# Fitting a nanobody to a beta-hydroxyacyl-ACP dehydratase

How does a binder grip a surface that mixes greasy side chains, charges and bare backbone? This site on an Acidobacteriota beta-hydroxyacyl-ACP dehydratase offers all three, spread across a strand, a helix end and nearby loops. Every structure and binding effect described here is calculated, and none is measured.

Target: MRFVLIDRFLELEPGRRAVARKVFRPEEEVFLDHFPGLPVVPGVLLTEAMGQTAGWLLAAGYGFARWPLLVMVEKAKFRRLVRPGEELVLSATVTQRGQEDFEARTVAEAAGERVADARLLFHVFDLPGDARLRESLAEWGRQTFASLRPEGGV

Starting nanobody: QVQLAETGGGLVQPGGARTLSCAASESISSFLSMGWYRQAPGKPRELVAEIYSLGTTRYGDSLKGRFTISRDNAANTVNLQMNNLAPEDTALYYCNAQLSRGFGFYNYWGQGTQVTVSS

Backbone model:
């Protein structure tokens, strides 16, 4: 499965807040086993989607030369089952807690109802590898982030 | 609308230095990035330098050692220090800003300032 778990950004406020949209597709292989006859979005994928909303914002703030990695999940709550096909609005409010450490308060909503929330901690790493690999990853990040931001209004 | 105003262009001798400045009509602390591009006659516009909201910089392939971008949030400006200028640096230099507003993502461009390296 592709591991970009947001479809597009709706709002970006650098260093502070991001809002993104996600719809999990019913044909994704995870739903064959989660659960047969009753497709339900796994709580860990909701957590990752909320985390990526913050993570892309932070990576963009560093020009994709440095990347945030999730280092702790705190107080994650899953308030109801979420089915594939539901439109999720994901929000993340970030706070810097150290030179390279960020907290994100994250929420997932469907139809105006909060369905999940968590407090996530990120540490910003220099990715391993030589300069050529890091530039390739930075270019991939720039292109991918651009694809998540439709130009002009939505 | 965001307005970007470039200053600092003009005629420079080879080996000389010049600082371009771009003043924004709004707080630049809320921008995703700001940068400088240039276009010489008969050539495509190319990246010169870009600065992202958390301070990381990116330069065009052949320019990194001679040009330095910096941001001053208090003055609401982005500056390009250009050193050891050569005739191939002659171009119209444009300020660019990328930002999110409401539900849209926008690029804004200045009018450009001409840098001409003579002789």
């Amino acid at each position: 499965m592709r591991f970009v778990l947001i479809d597009r950004f709706l709002e970006l406020e650098p260093g502070r807040r991001a809002v993104a949209r996600k719809v999990f597709r019913p044909e994704e292989e995870v739903f064959l086993d989660h659960f047969p006859g009753l497709p339900v979005v796994p709580g860990v994928l909701l957590t990752e989607a909320m985390g990526q909303t913050a993570g892309w914002l932070l990576a963009a703030g560093y020009g994709f030369a440095r990347w945030p990695l999730l280092v702790m999940v705190e107080k994650a709550k899953f308030r109801r089952l979420v089915r594939p096909g539901e439109e999720l609005v994901l929000s993340a409010t970030v706070t810097q807690r150290g030179q390279e450490d960020f907290e994100a308060r994250t929420v997932a909503e469907a139809a105006g109802e909060r369905v999940a929330d968590a407090r996530l901690l990120f540490h910003v790493f220099d990715l391993p590898g030589d300069a050529r690999l890091r530039e390739s990853l930075a270019e991939w990040g720039r292109q991918t982030f651009a694809s998540l931001r439709p130009e002009g209004g939505v | 609308q965001v307005q970007l105003a470039e200053t600092g262009g003009g005629l420079v001798q080879p080996g000389g230095a010049r600082t371009l400045s771009c003043a924004a009509s709004e707080s630049i602390s809320s921008f995703l990035s700001m940068g400088w591009y240039r276009q010489a006659p008969g050539k495509p516009r190319e990246l010169v330098a870009e600065i992202y909201s958390l301070g990381t910089t990116r330069y065009g392939d052949s320019l990194k050692g001679r040009f330095t971008i910096s941001r001053d949030n208090a003055a609401n400006t982005v500056n390009l220090q250009m050193n050891n200028l050569a005739p191939e640096d002659t171009a119209l230099y444009y300020c660019n800003a990328q930002l999110s507003r409401g539900f849209g993502f926008y690029n804004y461009w200045g009018q450009g300032t001409q840098v001409t390296v003579s002789s």

Numbering runs sequentially along each chain rather than following an antibody scheme. The nanobody's CDR2 sits by target G61, Y62 and G63, while CDR3 lies between target residues 9–12 and 149–153. Mutations are always in the nanobody, and each mutant is made from, and compared with, the best design so far.

## Y52R, S53R and S100W

In CDR2, Y52 rests on target G63 and S53 on P14. In CDR3, S100 touches target L12 and hydrogen-bonds to its backbone. With all three replaced, computed binding drops sharply. No reliable pose emerges, so the damage cannot be traced to one mutation, and the set is discarded.

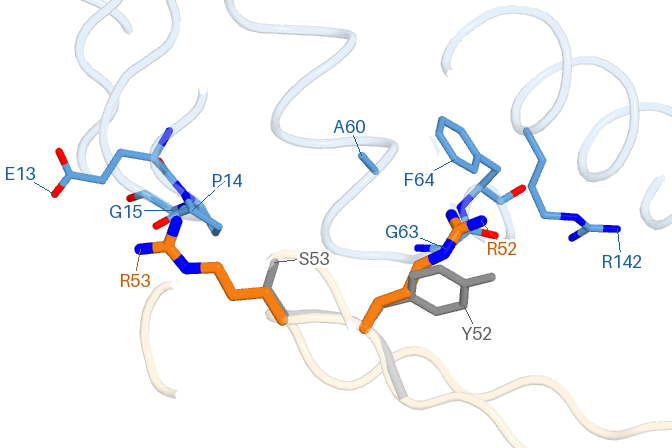
S53R and Y52R overlaid on the earlier pose near target P14, G63 and R142, with old side chains gray, new ones orange and target residues blue. The close-ups each come from a single predicted structure, whose polar contacts are dashed; the text follows the consensus of the predictions, so the two can differ.

## L32F, G55F and R58D

L32 in CDR1 contacts target L12 and P14, G55 grazes target G61, and R58 lies against the like-charged target R142. This mutant scores far below the start. Aspartate might seem a natural partner for R142, but the mutant cannot be placed with confidence, and the charge reversal cannot be judged apart from the two phenylalanines.

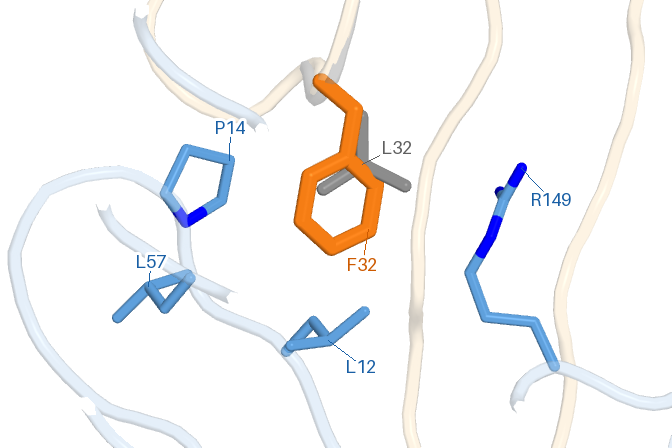
L32F overlaid on the earlier pose, with target L12, P14, L57 and R149.

## F103R

F103 in CDR3 leans on target L10. Arginine here is expected to help, and it is carried forward. R103 still touches L10 and adds a salt bridge to target E11. The likely advantage is that its hydrocarbon stem suits the leucine while its charged tip reaches the neighboring acid.

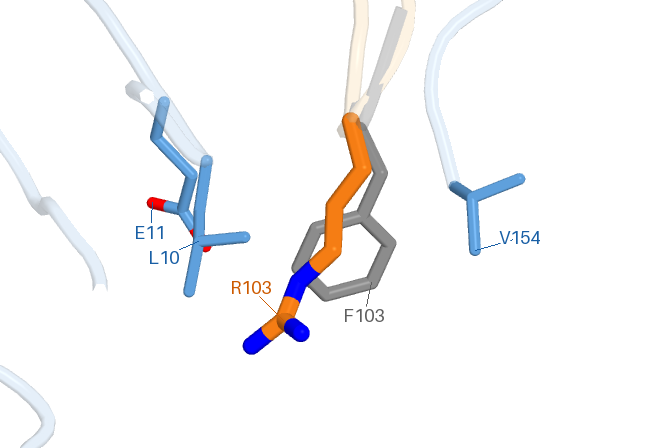
F103R with target L10, E11 and V154.

## T56I, R103Q and N107S

T56 touches target Y62 and hydrogen-bonds to its backbone, R103 engages L10 and E11, and N107 brushes E151. The mutant is expected to be a much weaker binder, and its pose is uncertain. Losing both a hydroxyl and a charge could be costly, but their effects are not separated.

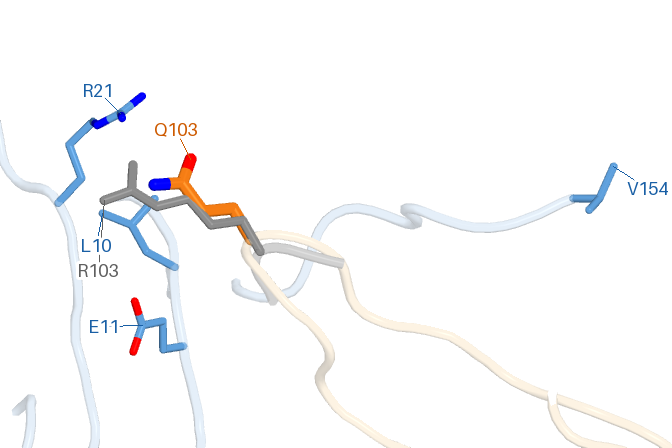
R103Q with target L10, E11 and R21.

## T56Y, R58K and R103G

These mutations replace the residues facing target Y62, R142 and the L10–E11 pair, respectively. The modelled interface deteriorates badly. Y56 touches Y62 and A65 without the hydrogen bond, K58 remains near the positive R142, and G103 has no salt bridge. The pose shifts, and nanobody Q98 loses its hydrogen bond to target R149. The lost polar contacts together may explain the decline.

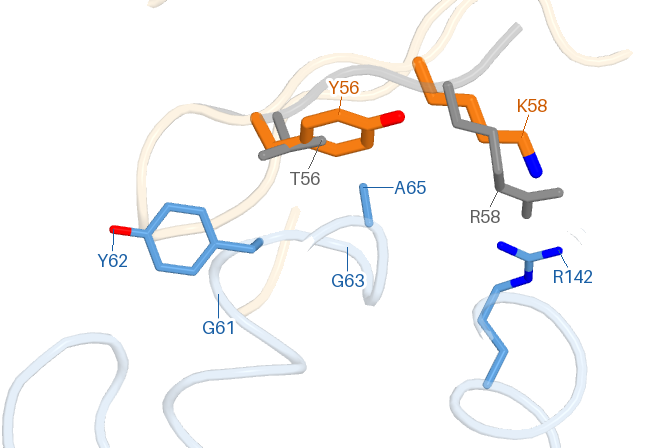
T56Y and R58K with target Y62, A65 and R142.

## S100D, Y106E and N107M

In CDR3, S100 hydrogen-bonds to target L12, Y106 lies on G152, and N107 skims E151. Computed binding goes down. D100 forms a salt bridge with target R149, but E106 and M107 find no stable partners. The nanobody shifts, gaining contacts around target L58, A60 and G61 while losing others, including L32 against L12 and Q98 with R149. The new charge pair apparently cannot pay for the rearrangement.

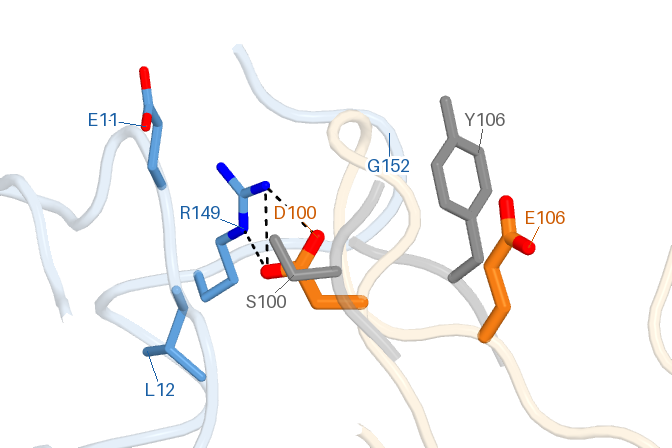
S100D and Y106E with target L12, R149 and G152.

## S100F

This time the serine bonded to target L12 changes alone. The mutant scores far below the best design so far. F100 spreads over target F9 through L12, but L32 loses target L12, R103 loses L10, and the Q98 hydrogen bond disappears. In this setting, the ring seems to gain its contacts at its neighbors' expense.

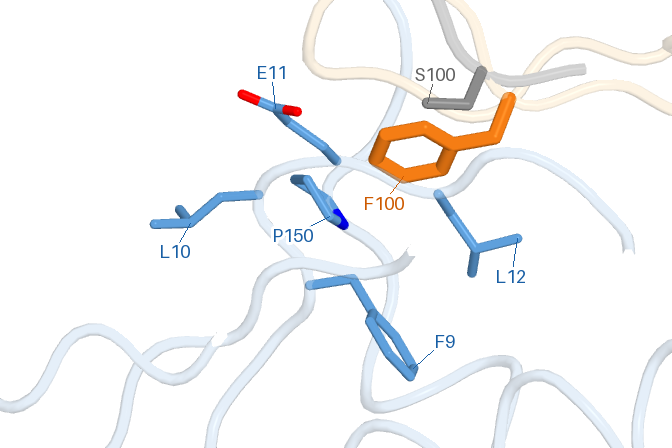
S100F with target F9, L10, E11 and L12.

## F105L

F105 in CDR3 contacts target F9, L12 and R149, and forms a backbone hydrogen bond with G152. Leucine is expected to hurt severely. It retains only R149, while L32 and R103 lose their leucine contacts. The broad ring probably supports the loop in a way a smaller, branched side chain cannot. F105 stays.

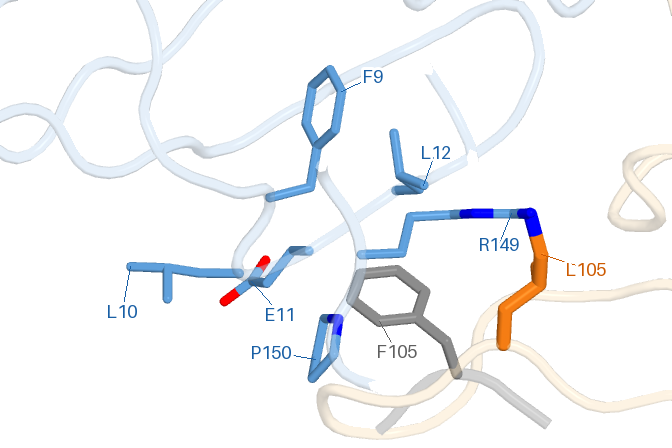
F105L with target F9, L12 and R149.

## L54F, S100G and G104R

L54 in CDR2 touches target G61 and Y62, with a backbone hydrogen bond to G61. S100 bonds to target L12, and G104 barely reaches G152 and G153. The modelled interface improves, and all three mutations are kept. F54 preserves the old contacts and adds target G15, L58 and F102. R104 settles against G152 and G153, while G100 hardly meets L12. Added packing is a plausible reason, though this mutant alone cannot assign credit.

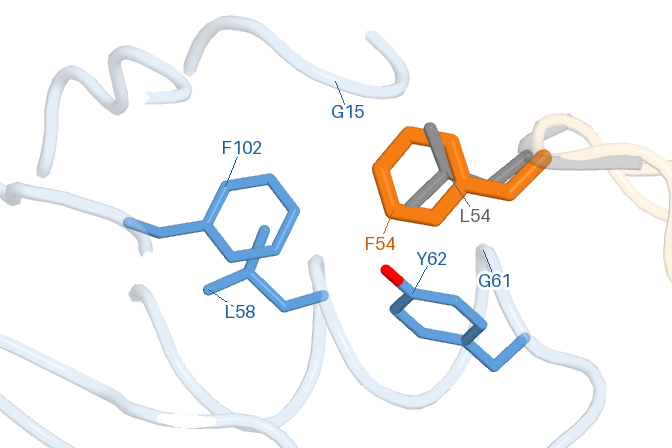
L54F with target G15, L58, G61, Y62 and F102.

## F54L

F54, which spans target G15, L58, G61, Y62 and F102, returns to leucine. Computed binding falls. The G61 hydrogen bond and Y62 contact survive, but G15, L58 and F102 are out of reach. Farther away, R103 loses its salt bridge and F105 loses target L10. This reversal isolates a contribution from F54, probably through fuller coverage of the hydrophobic patch, and phenylalanine remains.

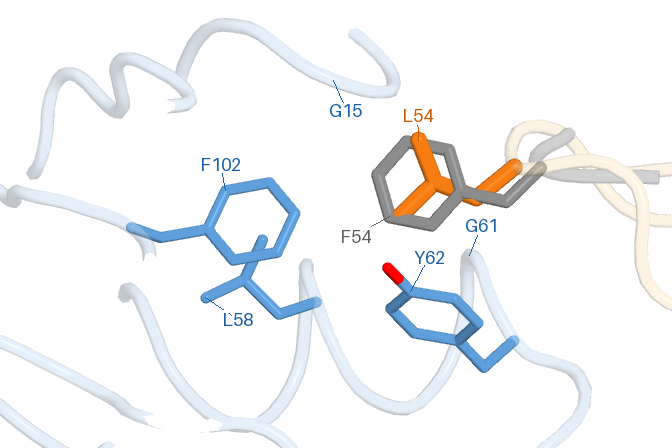
F54L with target G15, L58, G61, Y62 and F102.

## G55H

G55 in CDR2 makes only glancing contact with target G61. The histidine mutant is expected to be a weaker binder. H55 adds no contact, while the R103 salt bridge and the F105 contact with target L10 vanish. Glycine may permit a loop shape that other residues strain.

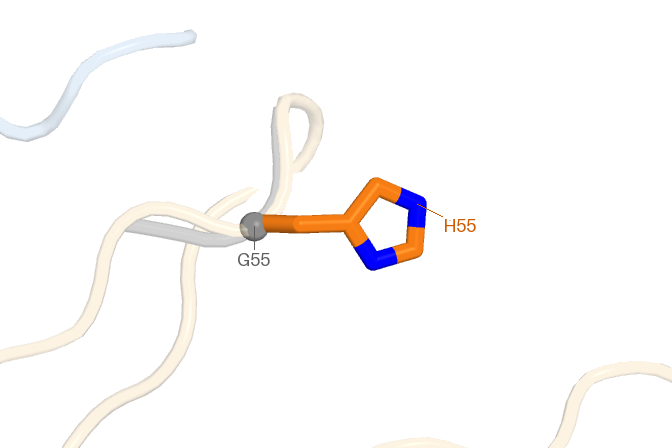
G55H, with no target residue close enough to be drawn.

## G100F

G100 only grazes target L12. With phenylalanine here, computed binding goes up, making this the best design so far. F100 covers target F9 through L12 and R149. R104 gains target P150 and E151, and F105 adds a backbone hydrogen bond to P150, although L32 loses P14 and R149 and Q98 loses its hydrogen bond.

The same ring was predicted to hurt in S100F. It now replaces glycine, with no serine hydrogen bond to sacrifice, and F54 and R104 are present. That changed setting may let the loop accommodate it.

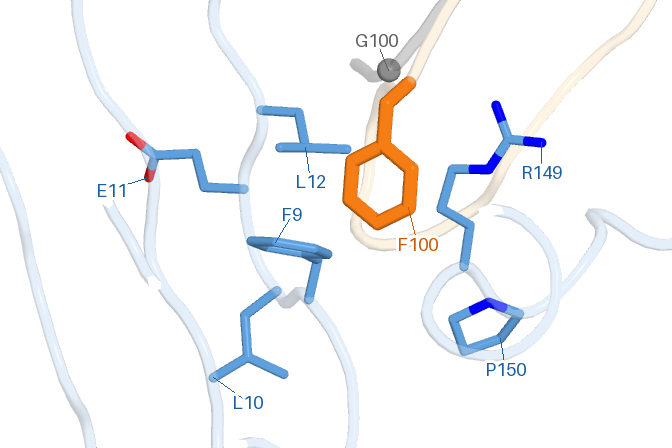
G100F with target F9, L10, E11, L12 and R149.

## Y52W

Y52 in CDR2 lies against target G63. Tryptophan scores below tyrosine, so it is dropped. W52 keeps G63 and adds target F64, and the contacts do not explain the decline.

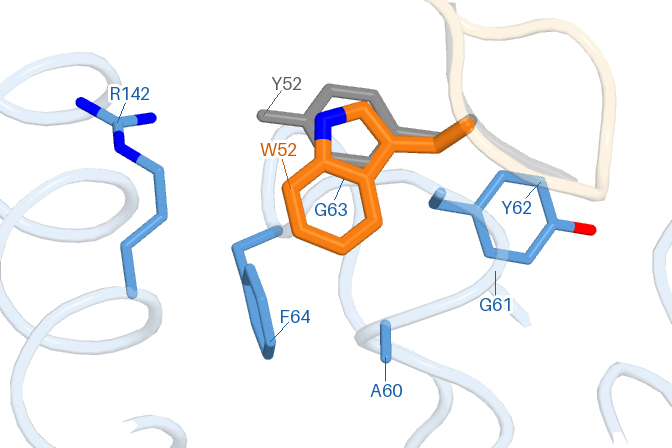
Y52W with target Y62, G63 and F64.

## G55I

The glycine skimming target G61 now becomes isoleucine. The modelled interface deteriorates sharply, and I55 makes no lasting target contact. As with histidine, the cost may lie in loop geometry, since a beta-branched residue is especially poor at adopting the backbone angles open to glycine.

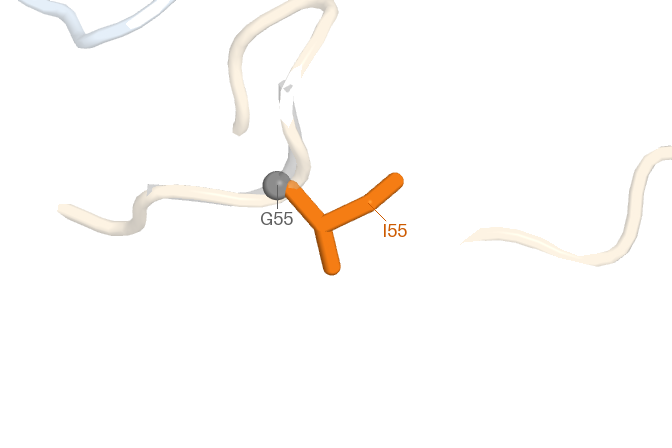
G55I, shown without target residues because none is near enough.

## F54W

F54 occupies the patch around target L58, Y62 and F102. Enlarging it to tryptophan is expected to hurt greatly. No trustworthy pose is found, so overcrowding is only a guess. It would fit a space that leucine underfills and phenylalanine matches.

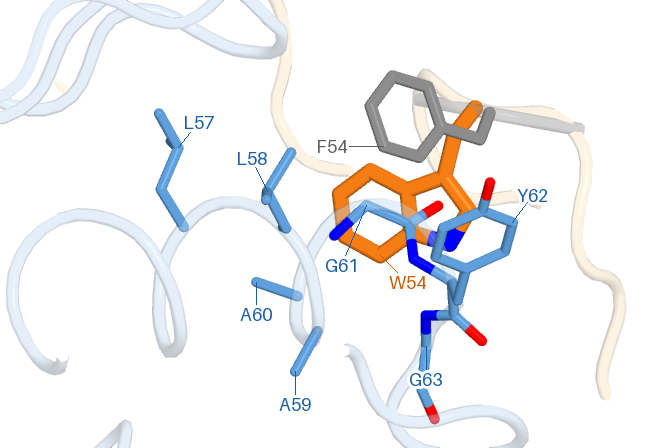
F54W overlaid on the earlier pose, with target L58, G61 and Y62.

## Y52L, F100L and Y106S

Y52 contacts target G63, F100 covers F9 through L12 and R149, and Y106 rests on G152. This mutant scores far below the best design so far and has no dependable pose. Removing three rings may strip away too much contact surface, though no single mutation can be blamed. None is kept.

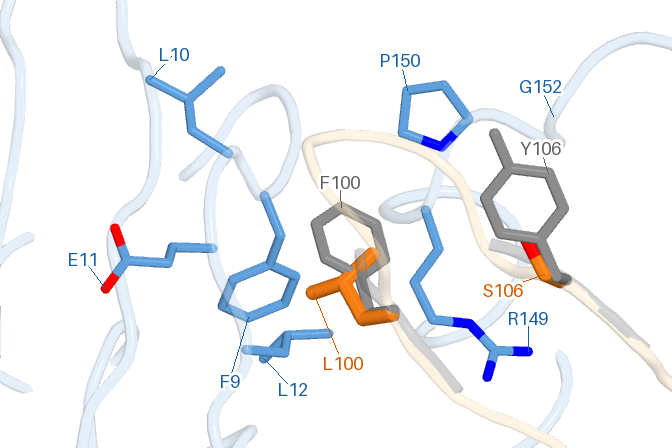
F100L and Y106S overlaid on the earlier pose, with target F9, L12, R149 and G152.

## The best design

The G100F mutant is the best overall, differing from the start by L54F, S100F, F103R and G104R. It scores far above the start, with a confidently predicted interface.

Final nanobody: QVQLAETGGGLVQPGGARTLSCAASESISSFLSMGWYRQAPGKPRELVAEIYSFGTTRYGDSLKGRFTISRDNAANTVNLQMNNLAPEDTALYYCNAQLFRGRRFYNYWGQGTQVTVSS

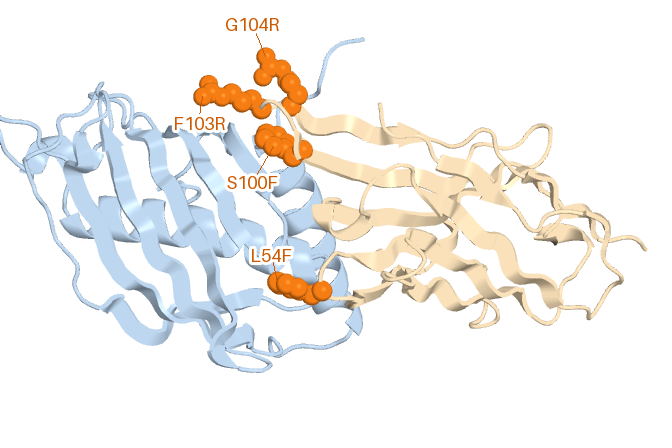
The final complex, with the target pale blue, the nanobody pale orange and the changed side chains as orange spheres.

## What this target wants

In CDR2, the predictions favor phenylalanine at nanobody position 54, packed among target L58, Y62 and F102 and backbone-bonded to G61. They prefer glycine at 55 and tyrosine over tryptophan at 52.

In CDR3, they favor F105, which ends up against target R149 and backbone-bonded to P150 and G152. Phenylalanine at 100 covers the target's F9–L12 strand, but is favored only in the design carrying F54 and R104. Arginine is preferred to phenylalanine at 103, beside target L10, although its E11 salt bridge is absent from the final model. R104 lies along target P150–G152, with its own contribution untested. L32, T56, R58 and Y106 complete the interface, but were changed only in combinations.

The predictions argue against leucine or tryptophan at 54, leucine at 105, and bulky residues at 55. They favor rings sized to their patch, each judged together with the residues around it.